# Changing a nanobody against a PWI domain-containing protein

Target, a PWI domain-containing protein from Rhabditida: MQAMTAEERKKMIRDLIERIPTQKDDLFAYPIEWEFVDEDLVKSRVRPWVTKKIVEYIGEEEASLVDFVCDKVMAKSPPTKLLKDIAMVLDEEAEIFVVKMWRLLIYESESKRLGIPRSMGS

Starting nanobody, numbered sequentially along the chain: EVQLVESGGGLVRAGGSLRLSCAASLRSLFDMGVTIGWFRQDPGKEREFVAAIGTADGSTSYPDSVKGRFTISKDNARNAVYLQMNNLKPEDTAVYYCAVRPLSPRRRDEYAYWGQGTQVTVSS

Predicted starting complex, target first:
């Protein structure tokens, strides 16, 4: 099943990153394969990232906001709707947060779809 | 377009009671764990803090001027916050406003998204 070399993995990751849009409008329009954004992906990849970013933005943990964001990702909420909600509490930081989270979602979902192993121990 | 709408104001005799409501037009606001505050204001004066509640943990805060007479509560299912005002005095006469305290580091101590207010008049 797995015969991927470290160099093949590195190339696949580099190629994937290069395909992720850099402009907000293109990023938000990216056709995410939502079937790969399942509970395991959100719990293992998205939630730790969201928790860390919310601490960076507000200076402390806020479990209600983390839960809200992760629930909306699981519900496949449009990024523009999520941005409007979060802007109410994070103001100008909301756009940066949602843009970065969307890059993460595209990367993680595409990496899972393409079968790119994160590591043997992850 | 966040909209907070106050209601329940009116004219009441001293010693009476009123219950104010603060309804948010956007359901998700309370789910994010914000703080909702009530304030009151006479014309030409600064707004006076009256009560606050955390929508997630339900923690409450009151100044001494209303402690024991006013009670703030929440109903997250109705996306609303309530201010029960008992033993009203003529000095409680004011326009009452509700507002949200944002989570942003730049504005932790400031409230935003103020409602239009509801008049409370306490006659002697």
């Amino acid at each position: 099943m797995q015969a991927m070399t470290a160099e093949e993995r590195k190339k696949m990751i580099r190629d994937l990153i290069e395909r992720i849009p850099t402009q907000k409008d293109d990023l938000f329009a990216y056709p995410i394969e939502w079937e790969f954004v399942d509970e395991d992906l959100v719990k293992s990849r998205v939630r730790p990232w969201v928790t860390k970013k919310i601490v960076e933005y507000i200076g402390e943990e806020e479990a209600s906001l983390v839960d809200f964001v992760c629930d909306k990702v699981m519900a496949k909420s449009p990024p523009t709707k999520l941005l409007k909600d979060i802007a109410m509490v994070l103001d100008e930081e909301a756009e940066i947060f949602v843009v970065k989270m969307w890059r993460l979602l595209i990367y993680e979902s595409e990496s899972k779809r393409l079968g790119i192993p994160r590591s043997m121990g992850s | 377009e966040v909209q907070l709408v106050e209601s329940g104001g009116g004219l009441v005799r001293a010693g009476g009671s009123l219950r104010l409501s603060c309804a948010a037009s956007l359901r998700s606001l309370f789910d994010m764990g914000v703080t909702i505050g009530w304030f009151r204001q006479d014309p030409g004066k600064e707004r006076e803090f009256v009560a606050a509640i955390g929508t997630a943990d339900g923690s409450t805060s009151y100044p001494d001027s209303v402690k024991g007479r006013f009670t703030i509560s929440k109903d997250n299912a109705r996306n609303a916050v309530y201010l029960q005002m008992n033993n009203l005095k003529p000095e409680d006469t004011a326009v009452y406003y509700c507002a949200v305290r944002p989570l942003s580091p730049r504005r932790r101590d400031e409230y935003a998204y103020w409602g239009q207010g509801t008049q409370v008049t306490v006659s002697s």

Binding was never measured; all structures and outcomes here were computed predictions.

## Y113N

Compared with the starting nanobody, the first incumbent, Y113N was computed to be flat for binding. Y113 in CDR3 had rested against target M88, whereas asparagine found no steady partner. Binder S104 gained contact with target D91. The ring seemed dispensable in this setting, and the change was not kept.

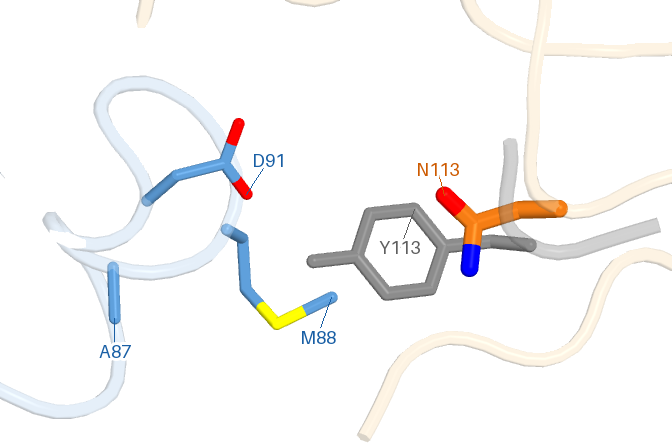
Y113N near target A87, M88 and D91, with the old side chain gray, the new one orange and target residues blue. The close-ups each come from a single predicted structure, whose polar contacts are dashed; only those that persist from model to model count as bonds in the text.

## S104G

S104G yielded a predicted binder equivalent to the incumbent. This CDR3 serine had touched target L90 and shared a backbone hydrogen bond with target V89. The glycine design could not be placed reliably, so contacts did not explain the tie. Serine stayed.

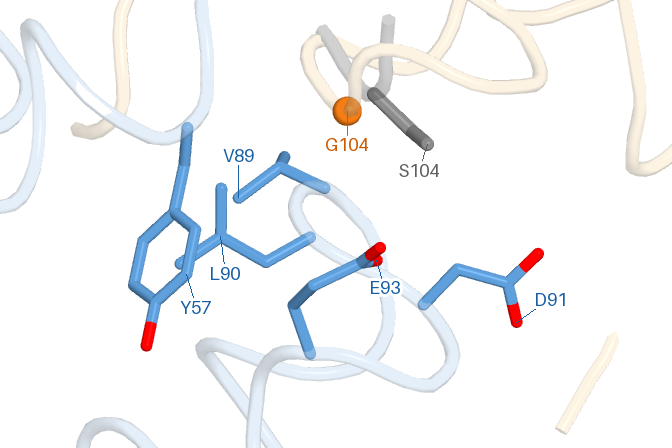
S104G near target V89, L90 and D91.

## S104A

S104A likely disfavored complex formation. Alanine removed the hydroxyl from the residue beside target V89 and L90, and the binding pose was uncertain. That loss alone was a poor explanation, since glycine also lacked a hydroxyl and had been tolerated.

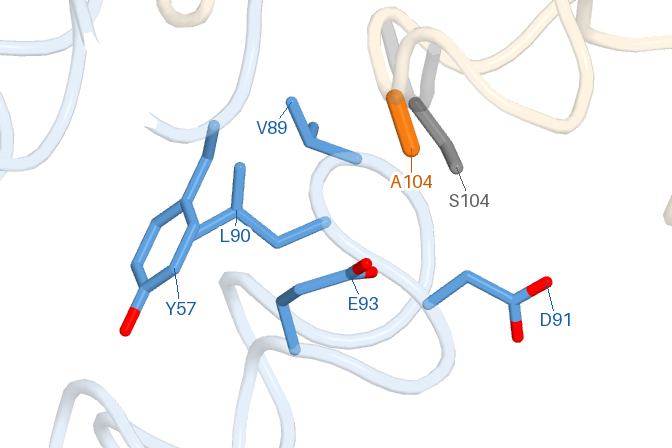
S104A near target V89, L90 and D91.

## D31E and P105H

Modeled together, D31E and P105H appeared to enhance binding. In CDR3, P105 had lain against target Y57 and I58; histidine instead hydrogen-bonded to target D91 and E92, offering these acids donors that proline lacked. In CDR1, D31 had leaned on target F68, while glutamate only grazed F68 and S64.

Binder P102 gained contacts with target M88 and D91, and binder L103 with target E62. Binder L26 left target M88, and binder R106 lost its salt bridge to target E92. The histidine bonds plausibly helped, but neither change was tested alone. This design became the incumbent.

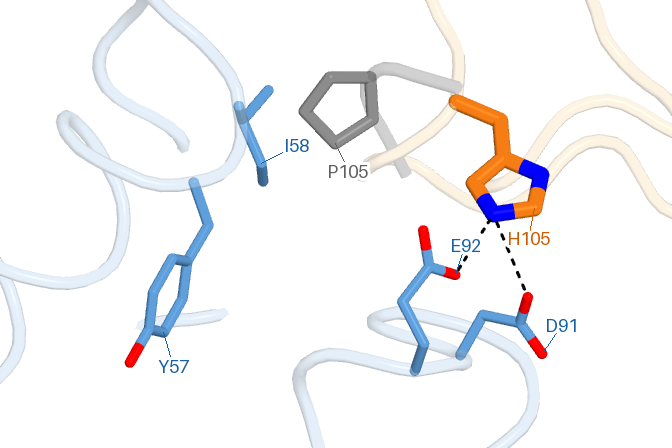
P105H with target Y57, I58, D91 and E92.

## S28I and L103S

S28I with L103S was predicted to render the binder far less potent at binding. S28 in CDR1 had touched target F68. L103 in CDR3 had nestled among target I58, E62, L65 and V89, bonding backbone to backbone with V89. No reliable pose emerged. A small polar serine probably suited that largely hydrophobic patch poorly, although S28I may have contributed.

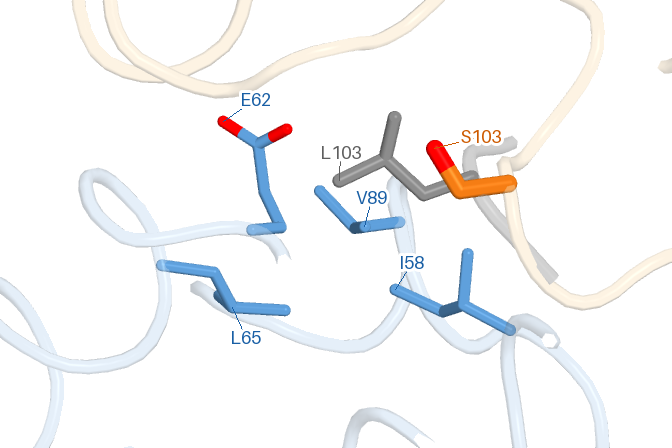
L103S with target I58, E62, L65 and V89.

## L103G

Computed against the incumbent, L103G was negative for binding. This design isolated the loss of the leucine side chain. Its pose was unresolved, but glycine presumably left the space between target I58, L65 and V89 unfilled.

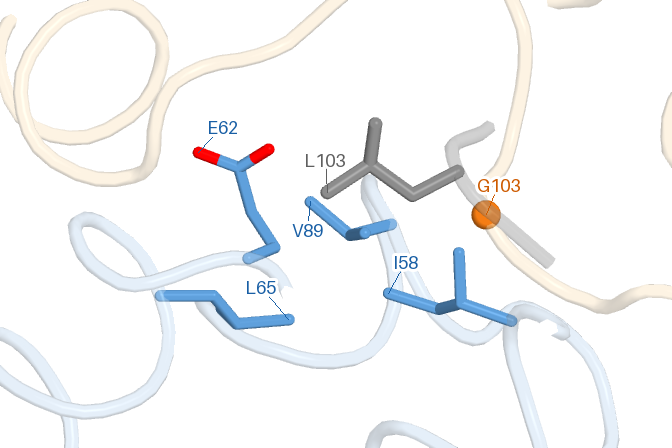
L103G with target I58, E62, L65 and V89.

## L103I and R108V

Applied together in CDR3, L103I and R108V yielded a looser predicted binder, with no dependable pose. Isoleucine kept leucine's hydrophobicity but branched closer to the backbone, and valine could not reproduce the salt bridge from R108 to target E92. Either altered shape or lost charge could have been responsible. Neither change was kept.

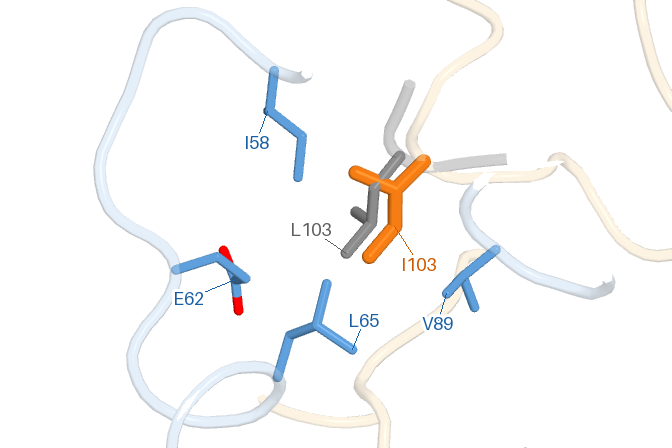
L103I with target I58, E62, L65 and V89.

## S104D and R107K

S104D with R107K likely left complex formation unaffected, though the pose shifted. S104 had hydrogen-bonded to the backbones of target V89 and L90, while aspartate merely brushed target Y57 and I58. R107, also in CDR3, had skimmed target I58 and G59, while lysine formed salt bridges with target D91 and E92.

Binder P102 lost its contacts, but binder L26 and M32 reached target M88, and binder H105 met target I58. Gains and losses may have canceled, and the incumbent stood.

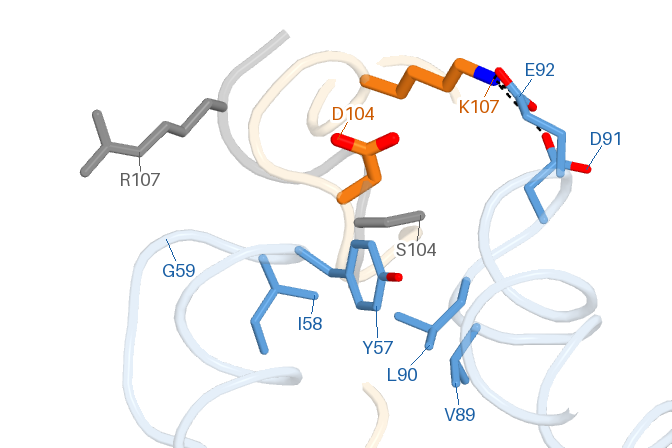
S104D and R107K with target Y57, I58, V89, L90, D91 and E92.

## G33L and S104G

The next design modeled G33L with S104G, and it appeared to impair binding severely. G33 in CDR1 had only grazed target S64, and S104 had bonded to the backbones of target V89 and L90. The new pose was uncertain. Leucine might have crowded CDR1, but S104G had been neutral only in an earlier background, so the cause remained open.

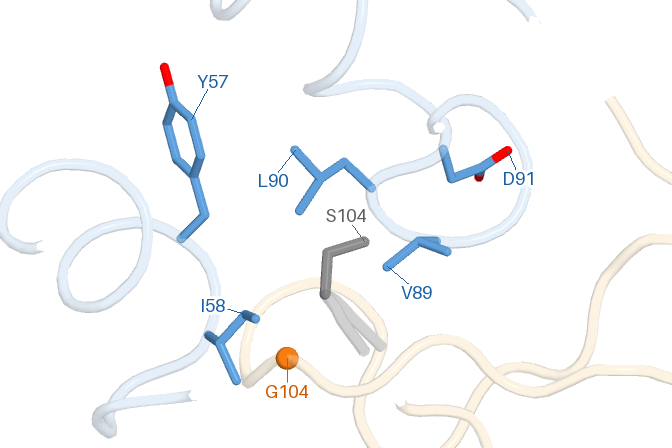
S104G laid onto the earlier design's pose, near target V89, L90 and D91.

## S104T

S104T was predicted to make the binder more potent at binding than the incumbent. Threonine kept serine's packing on target L90 and the hydrogen bond to its backbone, and also reached target Y57. The backbone bond to target V89 disappeared, as did the links from binder H105 and R108 to target E92. An added methyl group near an aromatic ring may have outweighed those losses. S104T was carried forward.

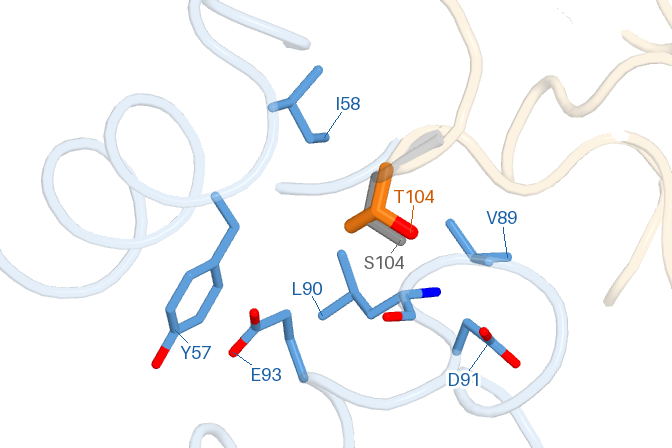
S104T with target Y57, V89 and L90.

## Y113T

Y113T was computed to be negative for binding. By now, Y113 lay against target M88 and D91 and hydrogen-bonded to both D91 and the backbone of target A87. Threonine retained only M88, which binder L26 also touched. The tyrosine's expanded role probably explained why replacing it mattered here but had not in the starting nanobody.

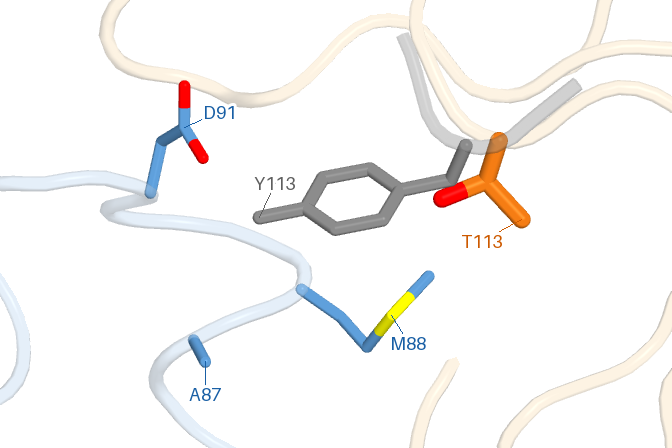
Y113T with target A87, M88 and D91.

## R107W

R107W yielded a looser binder in the prediction. Arginine had contacted target G59 and hydrogen-bonded to its backbone. Tryptophan settled against target I58 instead, and binder S28 lost its hydrogen bond to target D85. The hydrophobic contact apparently did not repay the lost polar ones.

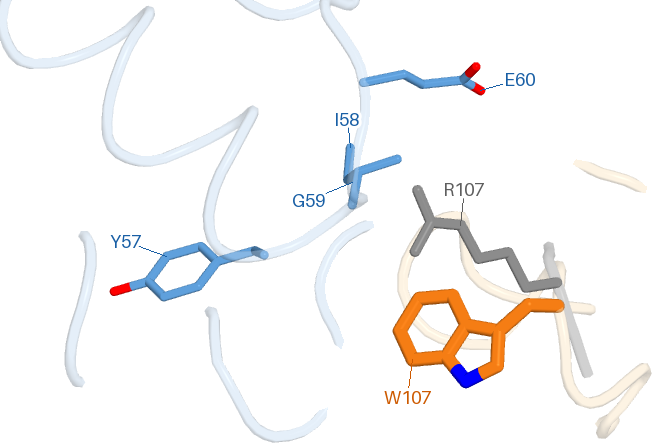
R107W with target I58 and G59.

## P102F

P102F likely disfavored complex formation. This CDR3 proline had fitted against target M88, V89 and D91, and phenylalanine kept only the latter two. Binder L103 lost target E62, while binder T104 lost target Y57 and its bond to the target L90 backbone. Binder L26 and M32 gained target M88, and binder H105 formed a backbone bond with target Y57, but these gains seemingly failed to offset a disturbed loop.

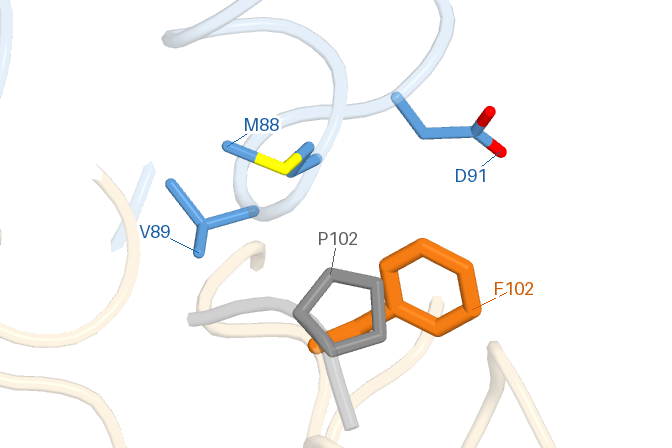
P102F with target M88, V89 and D91.

## P102A

When modeled, P102A appeared to impair binding. Alanine held none of proline's contacts steadily. Binder L26 gained target M88, but binder L103 again lost target E62, and binder T104 and Y113 lost hydrogen bonds to target L90 and D91, respectively. That both larger and smaller replacements fared worse suggested that proline's rigid ring organized the loop.

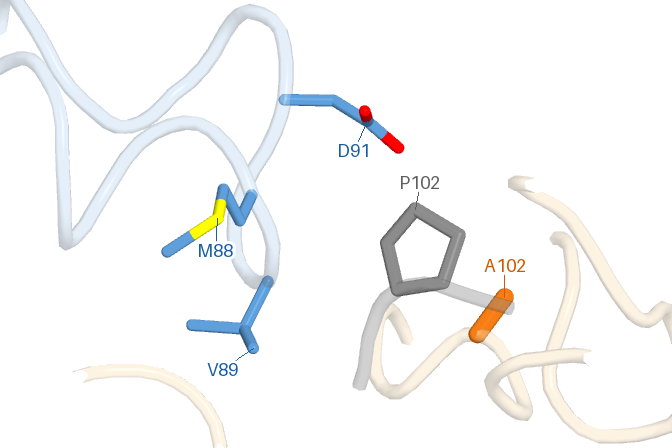
P102A with target M88, V89 and D91.

## R106H and Y113V

R106H with Y113V was expected to leave the binder much less potent at binding. R106 in CDR3 had formed salt bridges with target E60 and E62; histidine, usually uncharged, instead touched target I58 and bonded to its backbone. Valine kept target M88 but lacked the tyrosine's hydrogen bonds. Binder L103 also lost target E62, and binder T104 its bond to target L90. Both changes plausibly contributed.

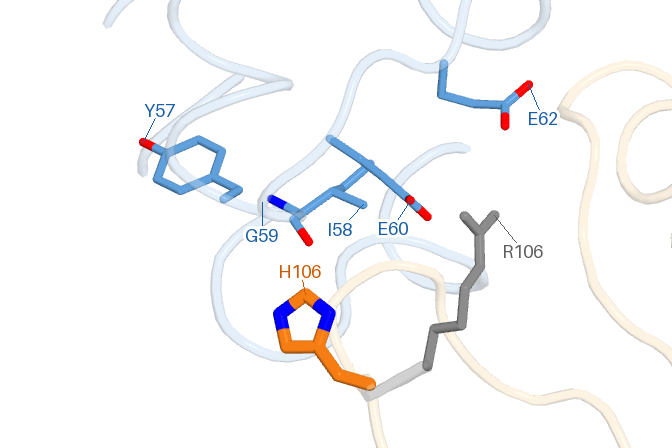
R106H with target I58, E60 and E62.

## M32I

Computed against the incumbent, M32I was strongly positive for binding. This CDR1 methionine had contacted target L65, F68, D85, I86 and V89, with its backbone bonded to target S64. Isoleucine kept all but D85 and I86, and binder S28 moved its hydrogen bond to the backbone of target D85. A stiffer side chain may have suited this hydrophobic patch, though the contacts did not explain so large a gain. The design became the incumbent.

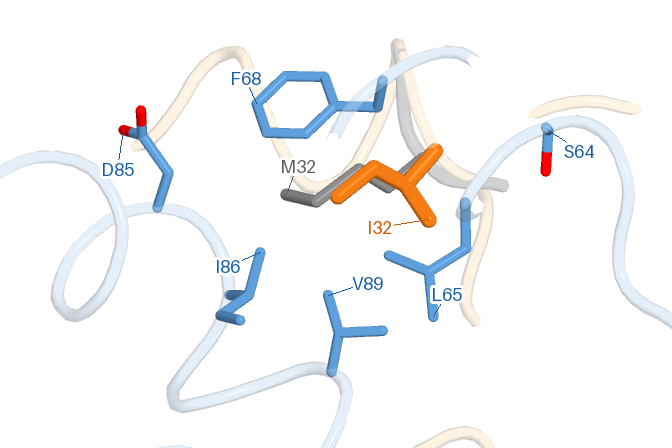
M32I with target S64, L65, F68, D85, I86 and V89.

## Y113L

Y113L yielded a far looser predicted binder. Leucine preserved contact with target M88 but gave up target D91 and the bond to the target A87 backbone. Binder P102 gained target V89, and binder R108 formed a salt bridge with target E92, without rescuing the design. Hydrophobic bulk alone apparently could not replace the tyrosine.

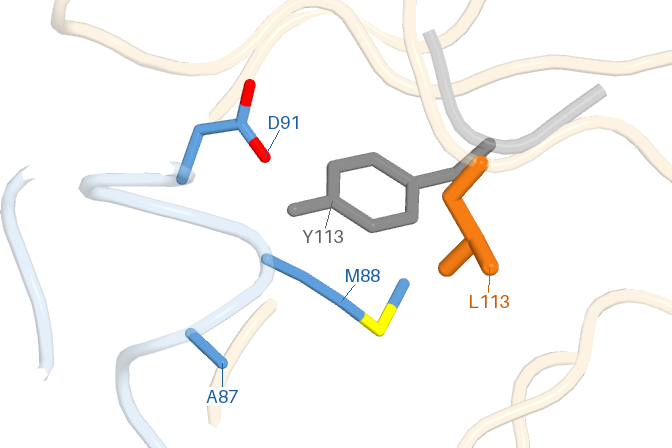
Y113L with target A87, M88 and D91.

## D31E, M32I, S104T and P105H together

The best design carried these four changes and was predicted to bind far better than the start, with a confidently modeled interface.

Final sequence: EVQLVESGGGLVRAGGSLRLSCAASLRSLFEIGVTIGWFRQDPGKEREFVAAIGTADGSTSYPDSVKGRFTISKDNARNAVYLQMNNLKPEDTAVYYCAVRPLTHRRRDEYAYWGQGTQVTVSS

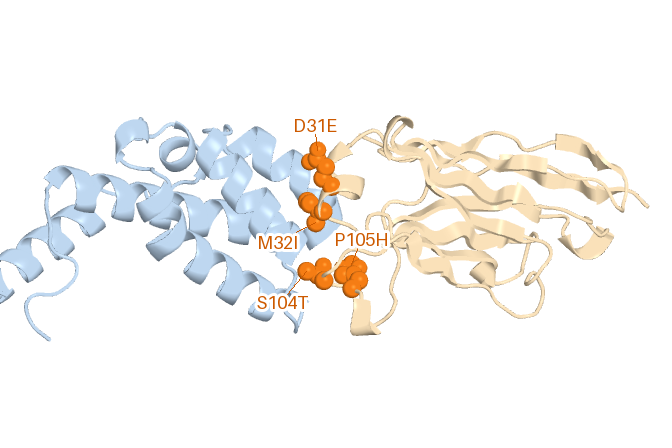
The final complex, with the target pale blue, the binder pale orange and the changed side chains as orange spheres.

The predictions favored hydrophobic binder side chains over target I58, L65, F68 and V89, namely isoleucine at 32 and leucine at 103. Beside these, they preferred a rigid proline at 102 and a threonine at 104 that reached target Y57 and L90.

Around that core, the favored design offered polar partners: binder R106 for target E60 and E62, binder R107 for the target G59 backbone, and binder H105 and Y113 for target D91. Support for H105 and R106, as for binder E31, came only from paired changes.

The predictions argued against shrinking binder L103, replacing P102, or placing alanine at 104 or tryptophan at 107. They also disfavored removing Y113 once it had formed its hydrogen bonds, even though that position had tolerated a change at the start.